# Reading a nanobody interface on a Mucorales thioredoxin-like protein

Our starting design is a nanobody (VHH) that sits against a thioredoxin-like protein from Mucorales, mainly through CDR2. Every structure here is computed, and effects on binding are judged from those models and their interface scores, with nothing measured.

Target sequence: MSHPLIVFSKTYCPYSKKAKAILDSFDYSSPYHIVEVDLRDDGDKVKQALGEISGRYTFPNVFVQGTSIGGASEIESMHQQDQLTALLRSEGIIT

Starting nanobody: QVQLVESGGGLVQPGRSLRLSCAASGYTISGKIVAWYRQAPGKQRELVASIFLRGGTYYADSVKGRFTISRDNGKNTVYLQMNSLKPEDTAVYYCNVAVDDYWGQGTQVTVSS

A model of the two together, with the target as the first chain:
Amino acid sequence: MSHPLIVFSKTYCPYSKKAKAILDSFDYSSPYHIVEVDLRDDGDKVKQALGEISGRYTFPNVFVQGTSIGGASEIESMHQQDQLTALLRSEGIIT
Amino acid sequence: QVQLVESGGGLVQPGRSLRLSCAASGYTISGKIVAWYRQAPGKQRELVASIFLRGGTYYADSVKGRFTISRDNGKNTVYLQMNSLKPEDTAVYYCNVAVDDYWGQGTQVTVSS
């Protein structure tokens, strides 16, 4: 709610690293939020909750305004097509 | 079961308009990223337009100013209004839900004099 962009991630996952690297290329007025699920004691519960909310049980899982916009493949595709910039701007996350 | 059904295609003369519809069933398109793609024979499928979570949009340069994507949440349907059609717009048009990778069967648009 107070975090319009959240990345659910695993610290060693190459796909999670790729998604974060893409998102890091933008200028944010406030840093986006990262949840490293592999560092949490309740990580399995978080994974289950994300699956119930989004239908995605894999990582990364990127949320904008409370809705999953996908993982690394979806983020990369949107970025390569200039969709990601338009999405983030339309949601007020970047200027 | 999720279905995306495109309709509204046809044969039209250059300069005319068509409105495509993508009706979803078994899936709520409100708050989702929905896109139109097109594929001409022998060419790669290309992104045409997207509508984002809260109504922001994206258009490919080749259609910007001529095409408008919109969503009617009450009908669970996304539209593509295509104005000033050109022969290069000839393609099969597909509706797609980007995140969950659902695709419609496509609707043919042919622009020919």

Numbering runs sequentially along each chain, with no antibody scheme.

In CDR2, F52 rests on the target's helical A86 and L87, while L53 touches target V64, T67 and L87. Binder R54 lies against target Q65 and forms a salt bridge with E91. Binder S50 hydrogen-bonds to target Q83, and binder Y58 bonds to the backbone of target Q81 while touching D82 and A86. From CDR1 and CDR3, I33 and V99 meet the target's I69, and framework L47 contacts target Q81 and Q83.

All changes are in the binder. Each mutant is built on the reference, the best design so far, and compared with it.

## V99G

Q: What does V99G do in CDR3?

A: Predicted affinity is lower. Valine leans on the target's I69, whereas the glycine mutant has no reliable pose. Lost nonpolar contact and a looser loop are both plausible causes.

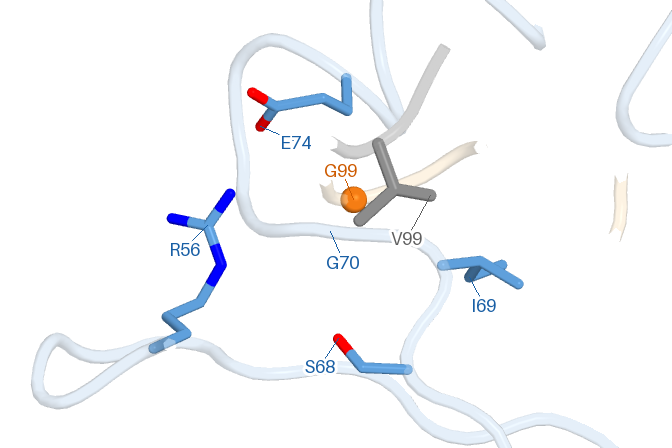
V99G near target I69 and E74, with the old side chain gray, the new one orange and target residues blue. In every panel, a dashed line is a polar contact in that particular model; the text follows the consensus of the predictions, so the two can differ.

## F52D

Q: How does F52D fare in CDR2?

A: Predicted binding is greatly reduced. A ring covering target A86 and L87 becomes a small charged group, probably a poor substitute in this setting. The mutant's placement is uncertain.

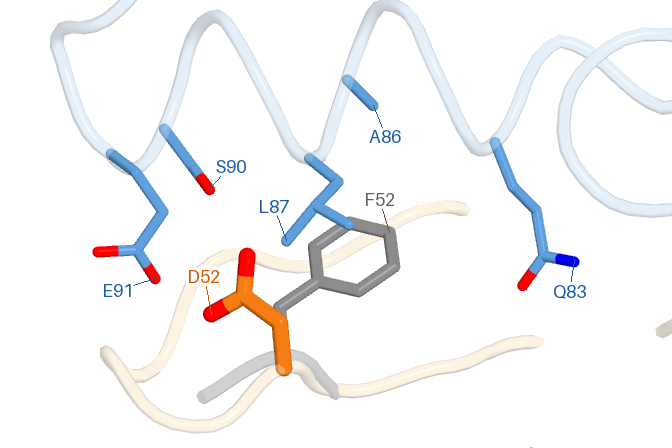
F52D laid onto the reference pose, near target A86, L87 and E91.

## L53P, R54G and V99G

Q: What happens with L53P, R54G and V99G together?

A: Predicted affinity decreases, and no dependable pose emerges. The changes replace the side chains that meet target V64, T67, L87, E91 and I69, so the blame cannot be divided.

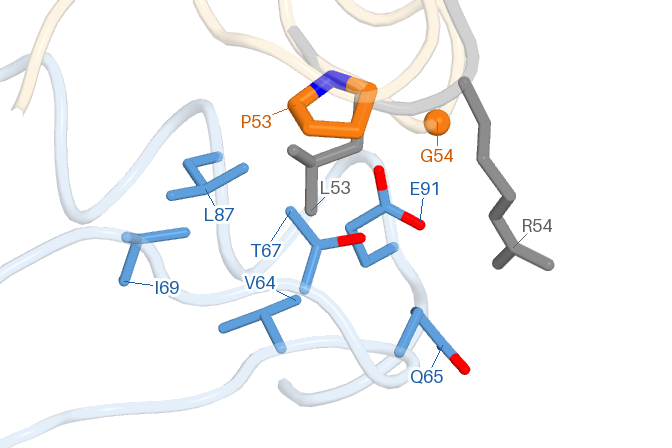
L53P and R54G laid onto the reference pose, near target V64, T67 and E91.

## I33M, F52L and L53S

Q: What about I33M, F52L and L53S?

A: This mutant is far inferior by the score. The original residues cover a largely nonpolar patch including target I69, L87 and V64. A smaller 52 and a polar 53 may cover it less well, though the pose is too uncertain to tell.

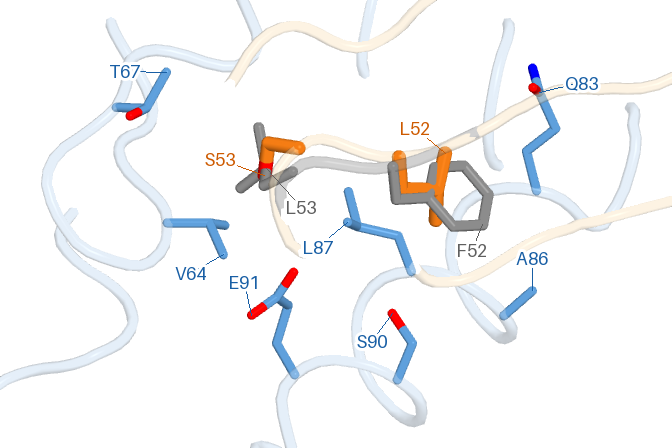
L53S and F52L laid onto the reference pose, near target V64, T67 and L87.

## S50N, Y58T and V99L

Q: How do S50N, Y58T and V99L combine?

A: They are predicted to be harmful. Hydrogen-bonding partners of target Q83 and Q81 change along with a neighbor of target I69. With no settled pose, we cannot say which matters.

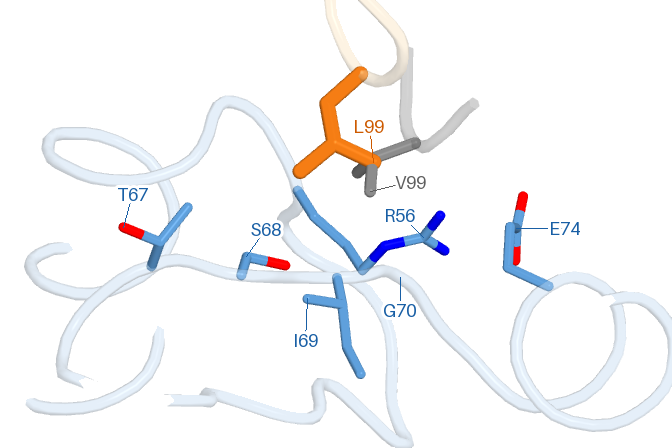
V99L near target I69 and E74.

## I33F

Q: What does I33F do in CDR1?

A: Predicted binding is reduced. Isoleucine touches the target's I69, and the bulkier ring may not fit that space, though the model cannot place the mutant reliably.

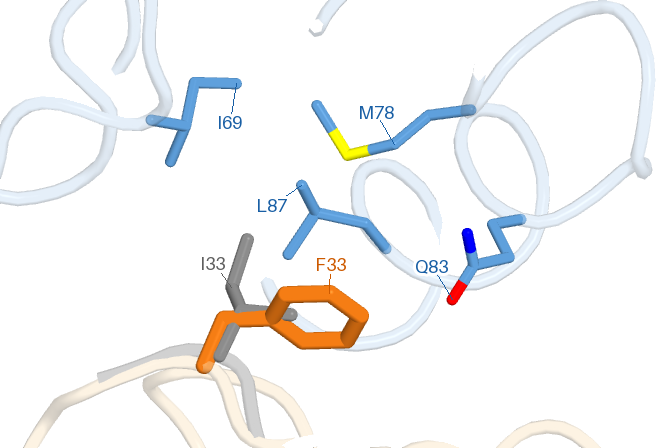
I33F laid onto the reference pose, near target I69, M78 and L87.

## S50Y

Q: And S50Y in CDR2?

A: Predicted affinity is lower, with the pose unresolved. Tyrosine keeps a hydroxyl but holds it much farther out, which probably disrupts serine's hydrogen bond to target Q83.

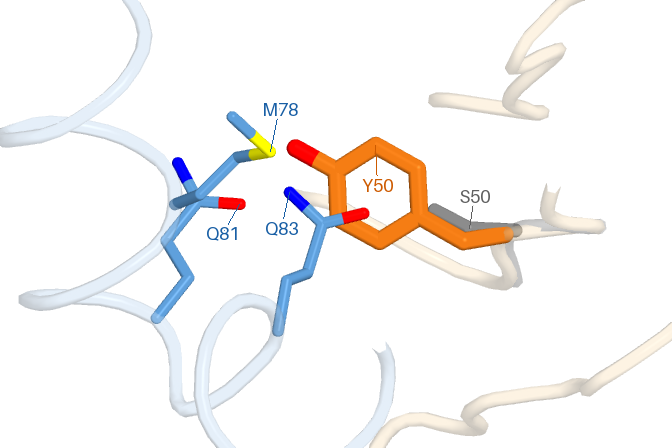
S50Y laid onto the reference pose, near target Q81 and Q83.

## V99D

Q: What follows from V99D?

A: It is inferior by the score and has no trustworthy pose. Aspartate puts a charge beside the target's nonpolar I69 and near its acidic E74, and either could be unfavorable.

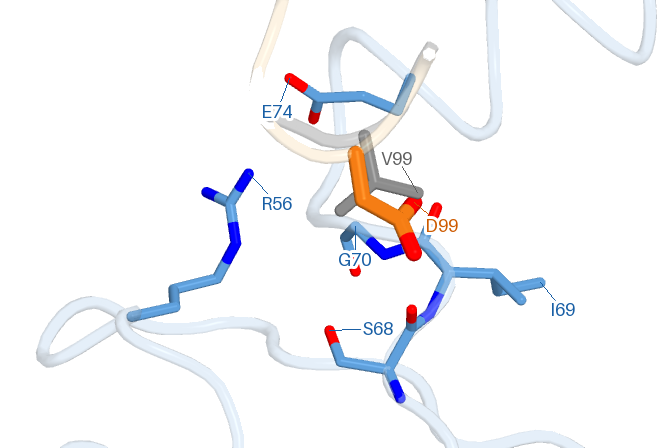
V99D laid onto the reference pose, near target I69 and E74.

## F52D, L53F and D101N

Q: What do F52D, L53F and D101N do together?

A: Predicted affinity is much higher, and this mutant becomes the reference. F53 retains leucine's contacts with target V64, T67 and L87, using a larger side chain. D52 touches target L87 and hydrogen-bonds to S90, although it also lies against the like-charged E91. In CDR3, N101 bonds to target Q81, where aspartate had no steady contact.

Other contacts shift too. Binder I33 reaches target L87, and framework Y37 bonds to the backbone of target Q81. Binder L47 moves from target Q81 and Q83 to D82, and binder S50 loses its bond to target Q83.

F52D alone was predicted to be very harmful, so its effect appears to depend on its companions. No single change can claim the gain.

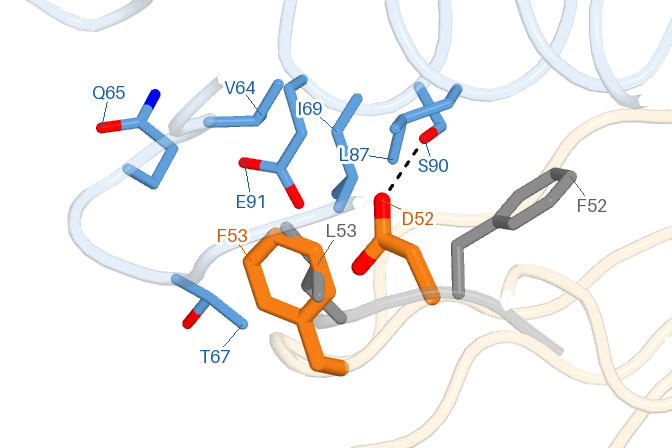
L53F and F52D near target V64, T67, L87, S90 and E91.

## F53L, T57D and Y58M

Q: How does CDR2 respond to F53L, T57D and Y58M?

A: Predicted affinity decreases sharply, leaving no clear pose. The rings on the target's V64 patch and A86 are gone, and an acid replaces a threonine that only grazes target S90. Any of these could contribute.

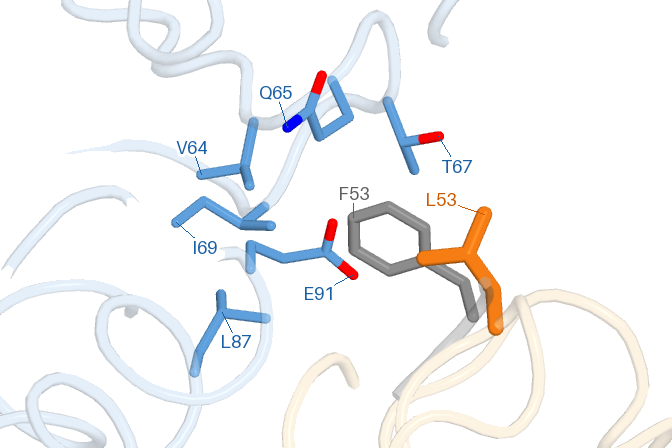
F53L laid onto the reference pose, near target V64, T67 and L87.

## G56L

Q: What is the effect of G56L in CDR2?

A: It is predicted to be very harmful, and the pose is uncertain. Glycine just brushes target S90, so leucine may crowd that spot or strain a turn that needs glycine's flexibility.

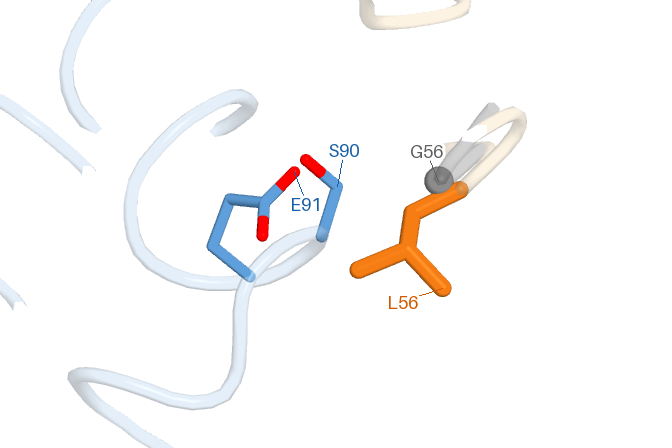
G56L laid onto the reference pose, near target S90 and E91.

## Y58K

Q: What does Y58K do?

A: Predicted binding is greatly reduced. Tyrosine rests on target A86, and lysine would bring a positive charge near target R89. Repulsion is plausible, but there is no firm pose to confirm it.

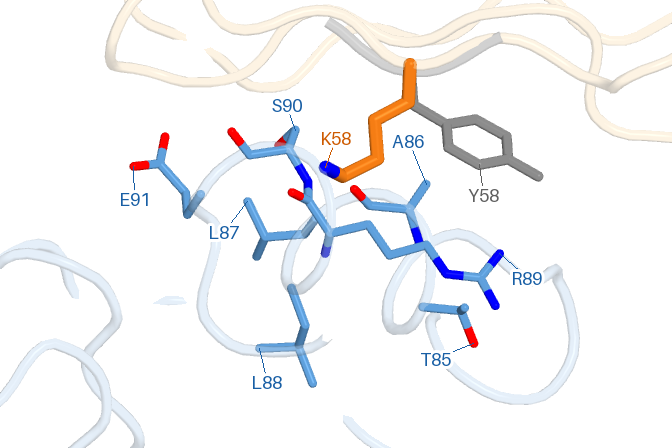
Y58K laid onto the reference pose, near target A86 and R89.

## R54L

Q: How does R54L compare?

A: Predicted affinity is much lower, and placement is unreliable. Leucine cannot form arginine's salt bridge with target E91 and probably suits the polar target Q65 poorly.

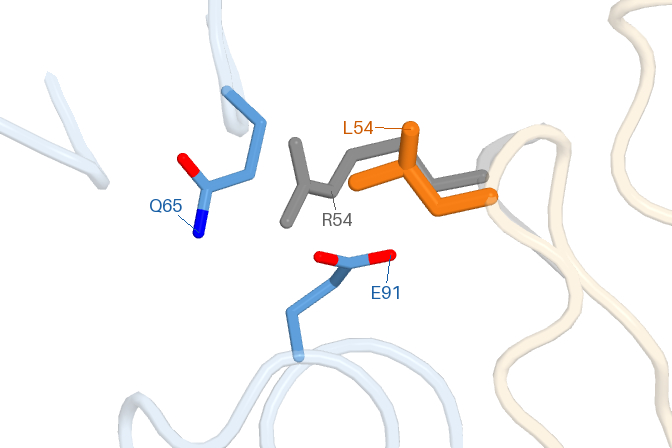
R54L laid onto the reference pose, near target Q65 and E91.

## A35Q, F53L and R54Y

Q: What about A35Q, F53L and R54Y?

A: The trio is far inferior by the score, with no convincing pose. It enlarges a CDR1 residue that skims target Q83, shrinks the side chain on target V64, and removes the charge facing target E91. The last effect echoes R54L but is not isolated here.

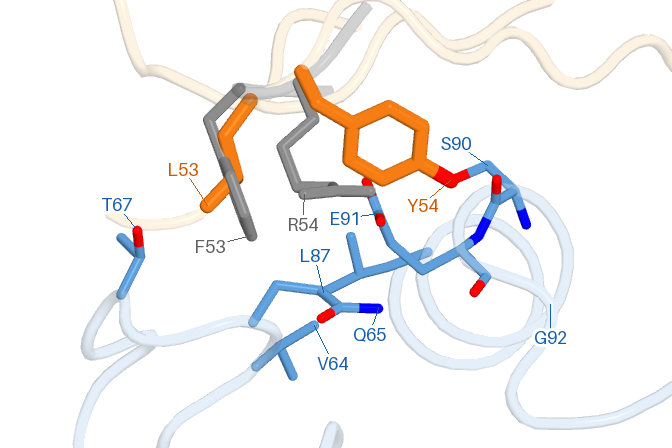
F53L and R54Y laid onto the reference pose, near target V64, Q65 and E91.

## D52E

Q: What happens with D52E?

A: Predicted affinity decreases steeply, and the pose becomes doubtful. The charge is the same, but an extra carbon may spoil the hydrogen bond to target S90 or push the acid toward target E91.

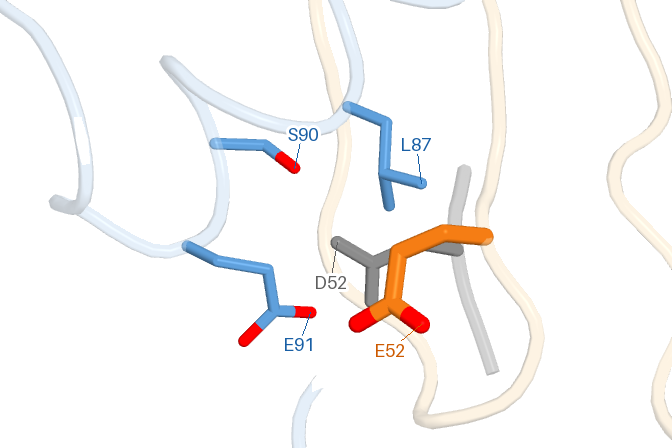
D52E near target L87, S90 and E91.

## F53P

Q: What does F53P do?

A: It is predicted to be very harmful. Proline lacks phenylalanine's reach toward target V64, T67 and L87, and it may also bend CDR2. The model finds no secure placement.

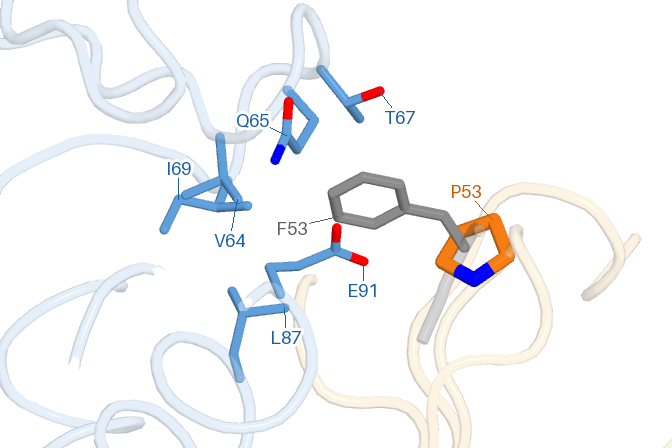
F53P laid onto the reference pose, near target V64, T67 and L87.

## Y58D

Q: How does Y58D fare?

A: Predicted binding is improved, and the change joins the reference. Aspartate keeps the contact with target A86 and adds a salt bridge to target R89. Together with the lysine result, this suggests that the sign of the charge matters here.

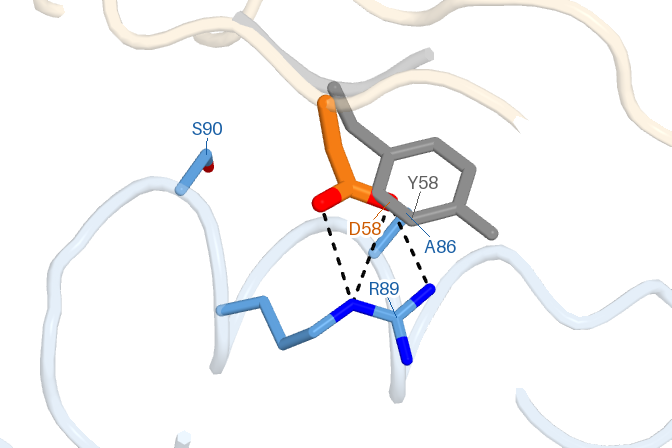
Y58D near target A86, R89 and S90.

## V99P

Q: What is the effect of V99P?

A: Predicted affinity increases greatly, so proline is carried forward. Both residues touch target I69 and E74, so the contacts do not explain the gain. Proline may stiffen CDR3 while keeping a compact nonpolar surface, which glycine and aspartate would not do.

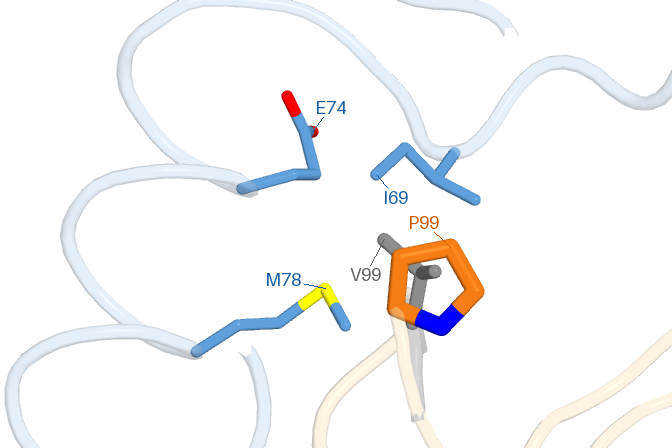
V99P near target I69, E74 and M78.

## N101S

Q: What does N101S do?

A: Predicted affinity is lower, and the reference keeps asparagine. Its hydrogen bond to target Q81 gives way to a glancing contact, probably because serine is too short.

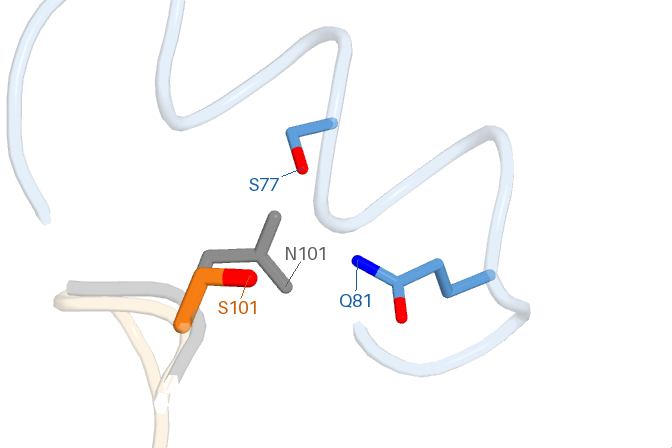
N101S near target S77 and Q81.

## The resulting design

The best design carries F52D, L53F, Y58D, V99P and D101N. It is far superior to the start by the score, and its interface is modelled with confidence.

Final nanobody: QVQLVESGGGLVQPGRSLRLSCAASGYTISGKIVAWYRQAPGKQRELVASIDFRGGTDYADSVKGRFTISRDNGKNTVYLQMNSLKPEDTAVYYCNVAPDNYWGQGTQVTVSS

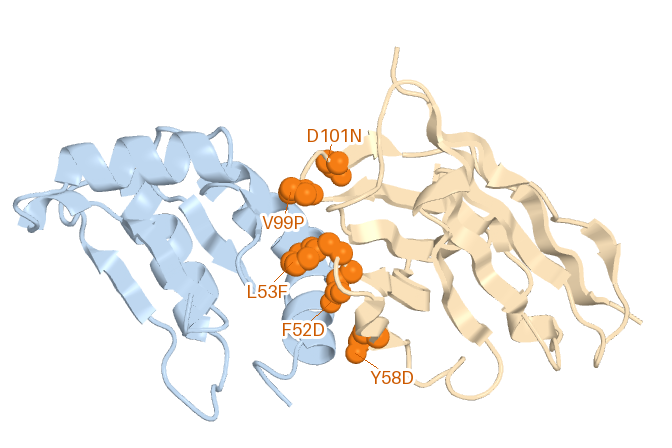
The final complex, with the target pale blue, the binder pale orange and the side chains that differ from the start as orange spheres.

## What this target wants

The predictions favor nonpolar cover for the target's strands and the neighboring helices. Binder F53 lies on target V64 and T67, I33 on target L87, A98 on target M78, and a compact, rigid P99 on target I69 and E74.

Around that patch, they favor matched charges and polar groups of the proper length. Binder R54 pairs with target E91, and binder D58 with target R89. Binder N101 and Y37 hydrogen-bond to target Q81, beside the contact between binder L47 and target D82. Binder D52 bonds to target S90, but it is favored only as introduced alongside F53 and N101.

In the backgrounds tried, the predictions argue against extra bulk at binder positions 33, 50 and 56, glutamate at 52, proline at 53, and losing the positive charge at 54. They also disfavor lysine at 58, glycine or aspartate at 99, and serine at 101.